Mutating a minibinder against a MOSC domain-containing protein

The target was a MOSC domain-containing protein from Hyphomicrobiales: MSDLLMSEHGKRLPARKLEGRVRSVYIAEGQDFLTRETDQLNCDSGGIIGDYHHGHTRKAGGREPWYERGTPIRNDRQLSLVSRVELEKIATAMGIEHVAPEWIGANIVVDDIADFTLLPAGTLLFFEGGLTLKLDGVNAPCKFSGASIAQHINAENEAIVAMSFVKAAKYLRGQTGWVERAGQVKAGDKISVRIPEQIYYAL

The starting binder was an 85-residue miniprotein: GLLTYEEHMEILKKIKKYIKENLPDHGFYKDLKAMIKAFMKMLKKAYEKGASKEELAKMFKSFIDLLLYLIKNPDDNEGDDPDDY

The site had a helical part and a loop-rich part. In the first, the binder's second and third helices lay against target A159, I160, M163, S164, V166 and K167, with binder D31 forming a salt bridge to target K143 nearby. In the second, the binder's acidic C-terminal tail ran past target R63, R69, R77 and Y52, ending with binder Y85 among target H53, L79, S80 and T176.

All structures and effects described here came from computational prediction and may not match real binding. Each step mutated the best design so far, called the incumbent, and was compared with it.

Step 1. With F63Y in helix 3 and P82I and D83G in the tail, the variant was, by the model's reckoning, a weaker binder than the incumbent. Binder Y63 still touched target I160, and I82 still touched target F144. G83 kept a backbone hydrogen bond to target H53 but lost the side-chain hydrogen bond and packing with target Y52, while binder D81 gained a salt bridge to target R69. Replacing a proline and introducing a glycine may have loosened the tail, but no single mutation could be blamed. The starting design stayed.

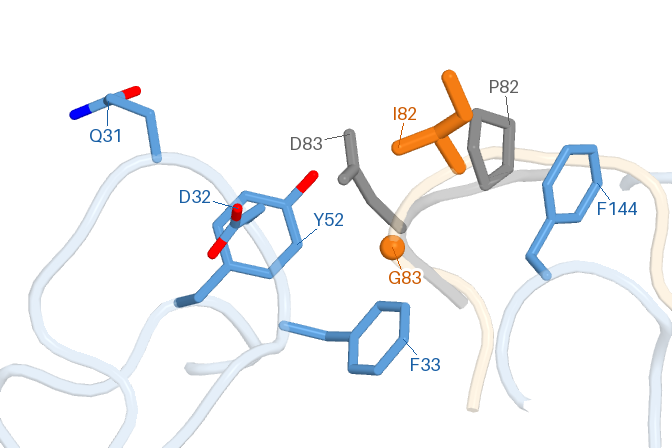
D83G and P82I near target Q31, D32, F33, Y52 and F144, with old side chains gray, new ones orange and target residues blue. The close-ups each come from a single predicted structure, whose polar contacts are dashed; the text counts only contacts that most of the models share.

Step 2. F39E, in helix 2, had a favorable predicted effect on binding. The phenylalanine had rested against target I160; the glutamate only grazed it, and binder M35 now reached I160. Trading an aromatic ring for a charge beside a hydrophobic residue would usually be costly, but here it may have made room for the flexible methionine. F39E was carried forward.

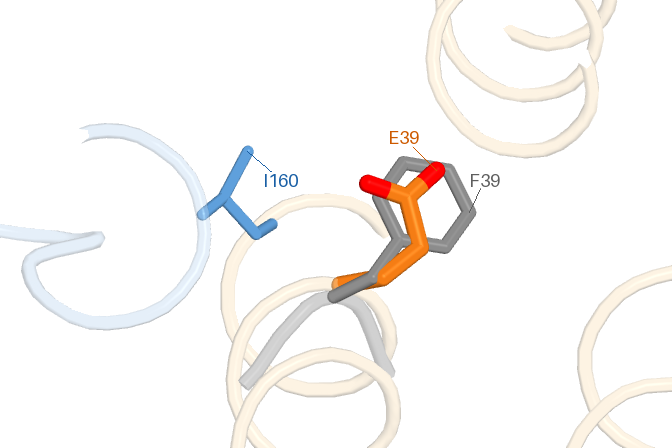
F39E beside target I160.

Step 3. D81N, in the tail, left computed affinity about level. Aspartate and asparagine both merely brushed target F144, so the charge appeared to contribute little. The incumbent was unchanged.

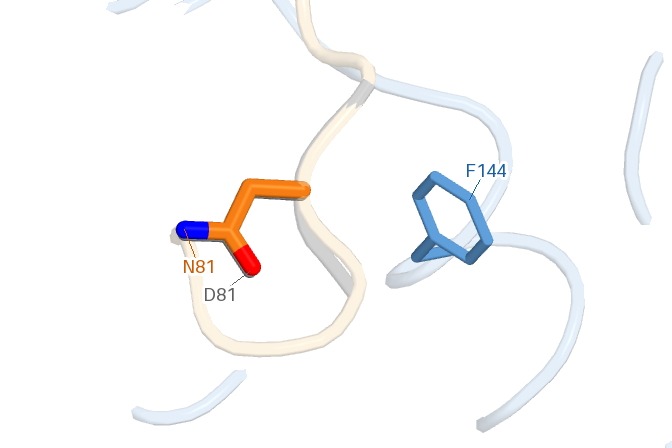
D81N beside target F144.

Step 4. After D83E, predicted affinity was roughly maintained relative to the incumbent. The longer side chain gave up the hydrogen bond to target Y52 but still leaned on that residue, touched target D32 and hydrogen-bonded to the backbone of target F33. The binder's backbone bond to target H53 survived. The exchange seemed an even one, and it was not kept.

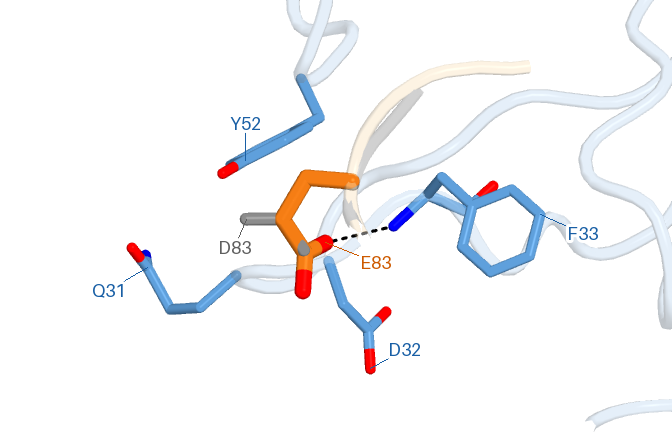
D83E with target Q31, D32, F33 and Y52.

Step 5. The D83F variant performed much like the incumbent in the model. Phenylalanine offered no side-chain hydrogen bond, yet it lay against target D32 and Y52 and preserved the backbone bond to H53. Together with the glutamate and glycine variants, this suggested that contact with Y52 mattered more than charge here. D83 stayed.

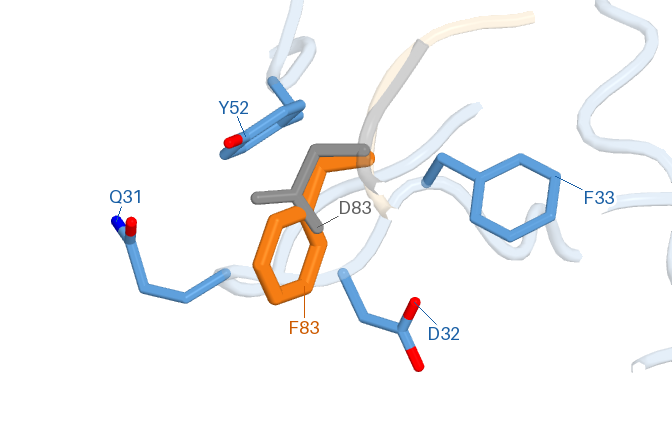
D83F with target Q31, D32, F33 and Y52.

Step 6. Y85L, at the C-terminus, was reckoned to bind about as well as the incumbent. The tyrosine had hydrogen-bonded to target H53, N107 and the backbone of Q78. Leucine lost those bonds and the contact with target G105, but still nestled among H53, L79, S80 and T176. Filling this pocket may have mattered more than bonding within it, since hydrogen bonds partly just replace those made to water. The tyrosine was retained.

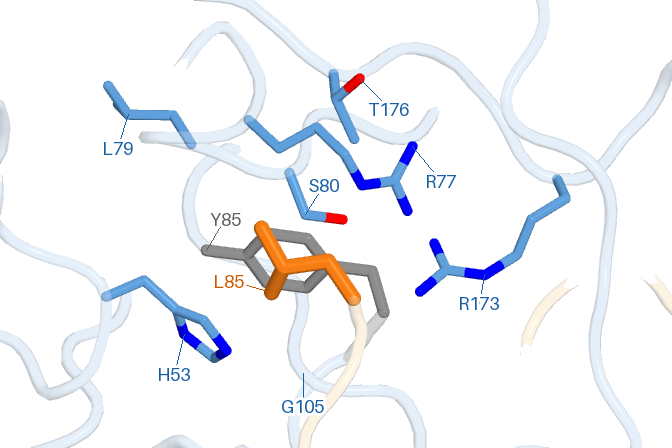
Y85L among target H53, R77, L79, S80, G105, R173 and T176.

Step 7. The predicted effect of D31N, in helix 2, was strongly unfavorable. The aspartate had touched target K143 and M163 and formed a salt bridge with K143. With asparagine, the model could not place the binder reliably, so there were no new contacts to inspect. Because the residues are nearly the same size, the lost charge was the likely cause. The mutation was dropped.

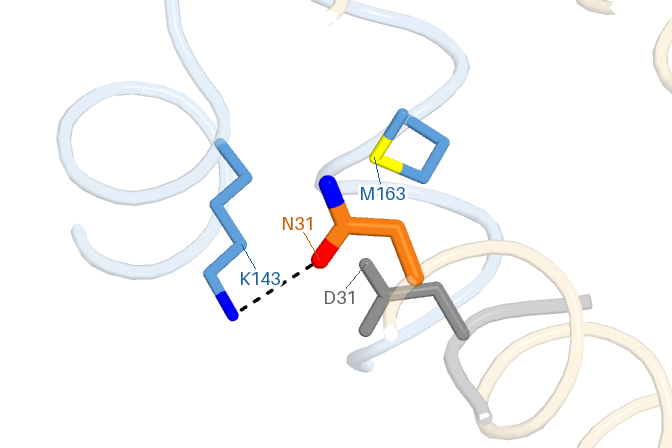
D31N near target K143 and M163.

Step 8. Combining D31L in helix 2, Y69S in helix 3 and Y85R in the tail sent computed affinity sharply down. No trustworthy pose emerged. The mutations removed the acid paired with target K143 and the ring lying on target K167, and put a positive charge at a pocket near target R77 and R173. Given step 7, losing D31 might have sufficed, but the effects could not be separated. None was kept.

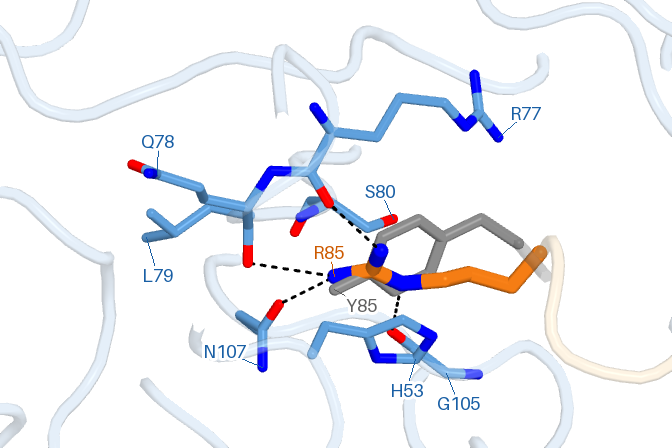
Y85R with target H53, R77, Q78, L79, S80, G105 and N107.

Step 9. Following K45F, in helix 2, predicted affinity decreased against the incumbent. The lysine had formed a salt bridge with target E156, whereas phenylalanine found no lasting partner. This edge of the site apparently rewarded a complementary charge over hydrophobic bulk, and K45 remained.

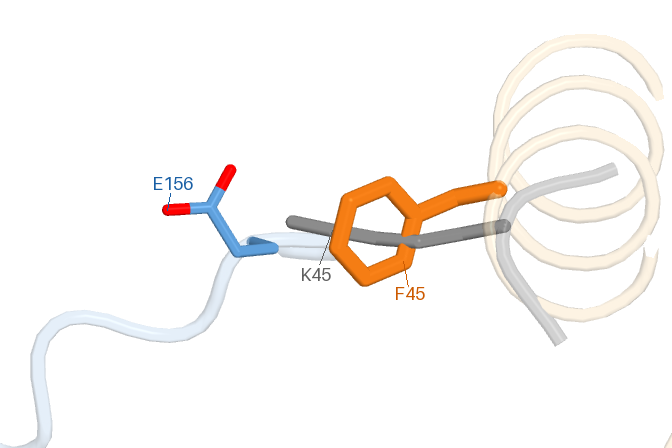
K45F near target E156.

Step 10. The Y69F variant, altered in helix 3, underperformed the incumbent in the prediction. The ring kept its contact with target K167 and added V166 and K170, while binder N73 gained a hydrogen bond to K170. Elsewhere, binder D31 lost touch with target M163, and binder Y85 with target G105. Removing the hydroxyl may have shifted the binder, though the contacts did not clearly explain the decline. Y69 stayed.

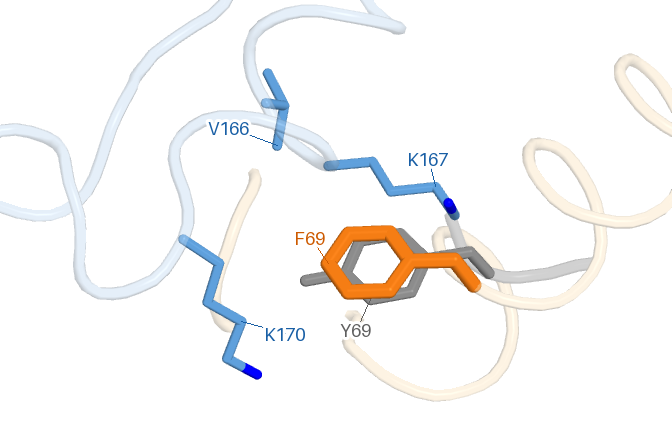
Y69F with target V166, K167 and K170.

Step 11. K41Y, in helix 2, gave what the model judged a far weaker binder. The lysine had made no persistent contact with the target, and the variant could not be positioned with confidence, so contacts offered no explanation. A residue evidently could matter without touching the target. The incumbent stood.

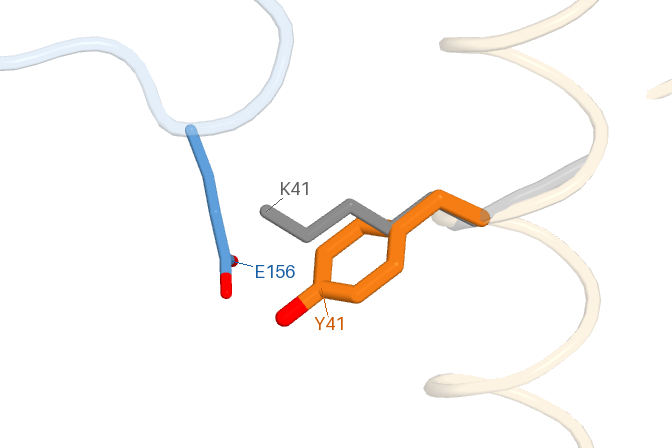
K41Y near target E156, with the variant laid onto the earlier design's pose.

Step 12. L66I, in helix 3, had a markedly unfavorable computed effect. Leucine had spanned target M163, S164 and K167; isoleucine reached only S164, and binder M35 lost contact with target A159. Isoleucine branches closer to the backbone, which probably suited both the helix and this surface less well. L66 was retained.

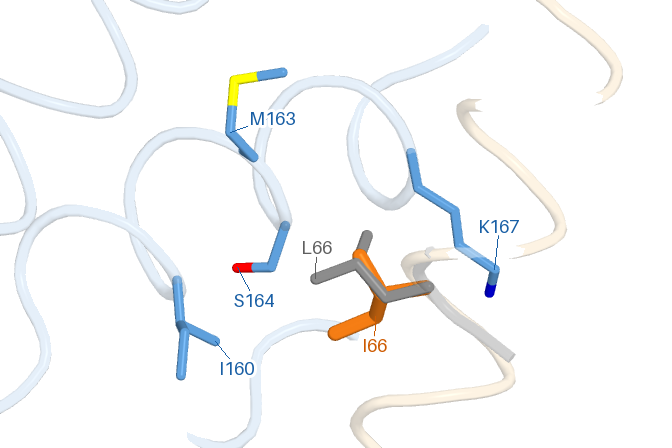
L66I with target I160, M163, S164 and K167.

Step 13. E78K, in the tail, moved predicted affinity up. Both residues only skimmed target G62 and R63, so no new contact accounted for the gain. Reversing the charge might have eased repulsion within the acidic tail, but that was conjecture. E78K joined F39E in the incumbent.

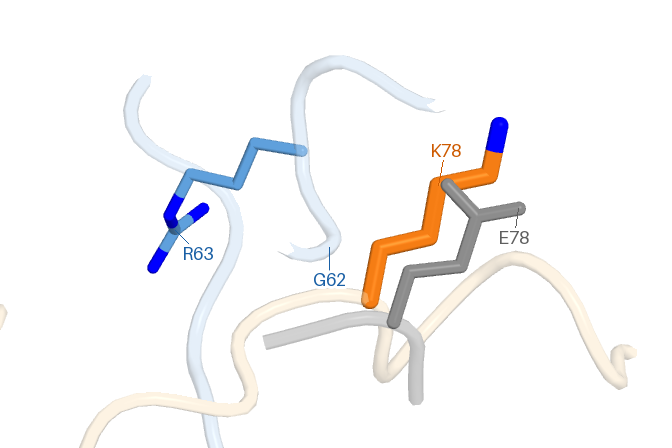
E78K near target G62 and R63.

Step 14. With L32M in helix 2, L66I in helix 3 and Y85H in the tail, modelled affinity fell below the incumbent's. Neither residue at binder position 32 held a target contact. I66 touched target M163 and S164 but again missed K167, while binder Y69 gained contact with target K170. H85 stayed in the terminal pocket, hydrogen-bonding to target H53 and the backbones of R77 and G105, but lost the tyrosine's bonds to the backbones of Q78 and L79. Step 12 made L66I the chief suspect, and the set was discarded.

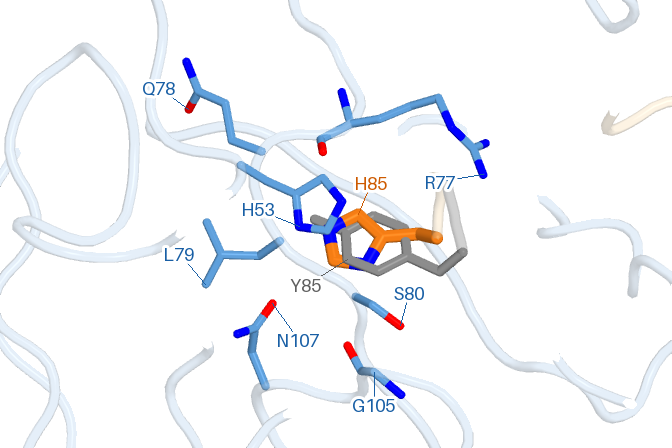
Y85H among target H53, R77, Q78, L79, S80, G105 and N107.

Step 15. The variant carrying F28W, in the loop before helix 2, along with L32M and Y85H was predicted to outperform the incumbent. F28 had by then no stable target contact, whereas the larger tryptophan lay on target M163 and V166. M32 still made no lasting contact, and H85 again hydrogen-bonded to target H53. Binder L66 regained target M163, and binder K78 formed a backbone hydrogen bond with target R63. In exchange, binder N77 lost target K143 and V166, and binder D76 stopped packing against target K170, though their salt bridge held. Tryptophan's hydrophobic coverage was a plausible source of the gain, but it was never tested alone. All three mutations were kept.

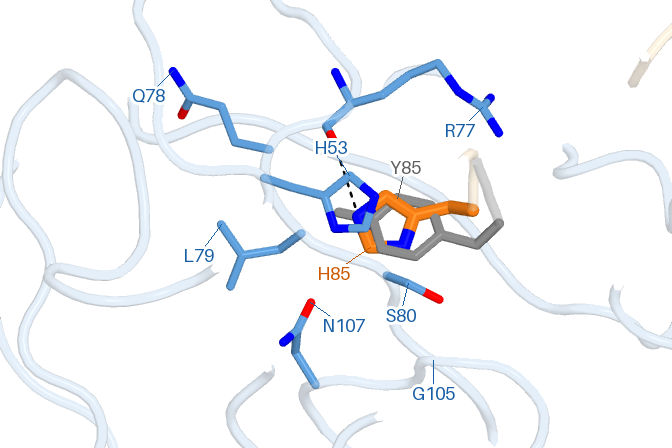
Y85H among target H53, R77, Q78, L79, S80, G105 and N107.

The best design carried F28W, L32M, F39E, E78K and Y85H, and was predicted to bind far better than the start, with a confidently modelled interface: GLLTYEEHMEILKKIKKYIKENLPDHGWYKDMKAMIKAEMKMLKKAYEKGASKEELAKMFKSFIDLLLYLIKNPDDNKGDDPDDH

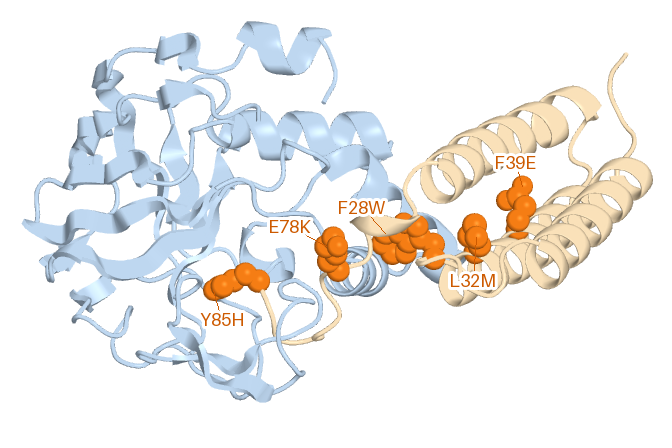
The final complex, with the target pale blue, the binder pale orange and side chains that differ from the start as orange spheres.

The predictions favored a hydrophobic face over target I160, M163 and V166, supplied by binder W28, M35, A38, F63, L66 and L70, with Y69 against target K167. They favored complementary charges around it: an acid at binder position 31 for target K143 and a base at 45 for target E156. In the tail, binder D76, D80 and D84 paired with target K170, R69, and R63 and R77 respectively, although these were never mutated. Lysine was preferred to glutamate at binder position 78. Position 83 accepted varied side chains that reached target Y52, and the pocket for 85 accommodated tyrosine, leucine or histidine. The changes to avoid, according to the model, were neutralizing D31, placing isoleucine at 66, removing the Y69 hydroxyl, and using aromatics in place of K41, K45 or E39.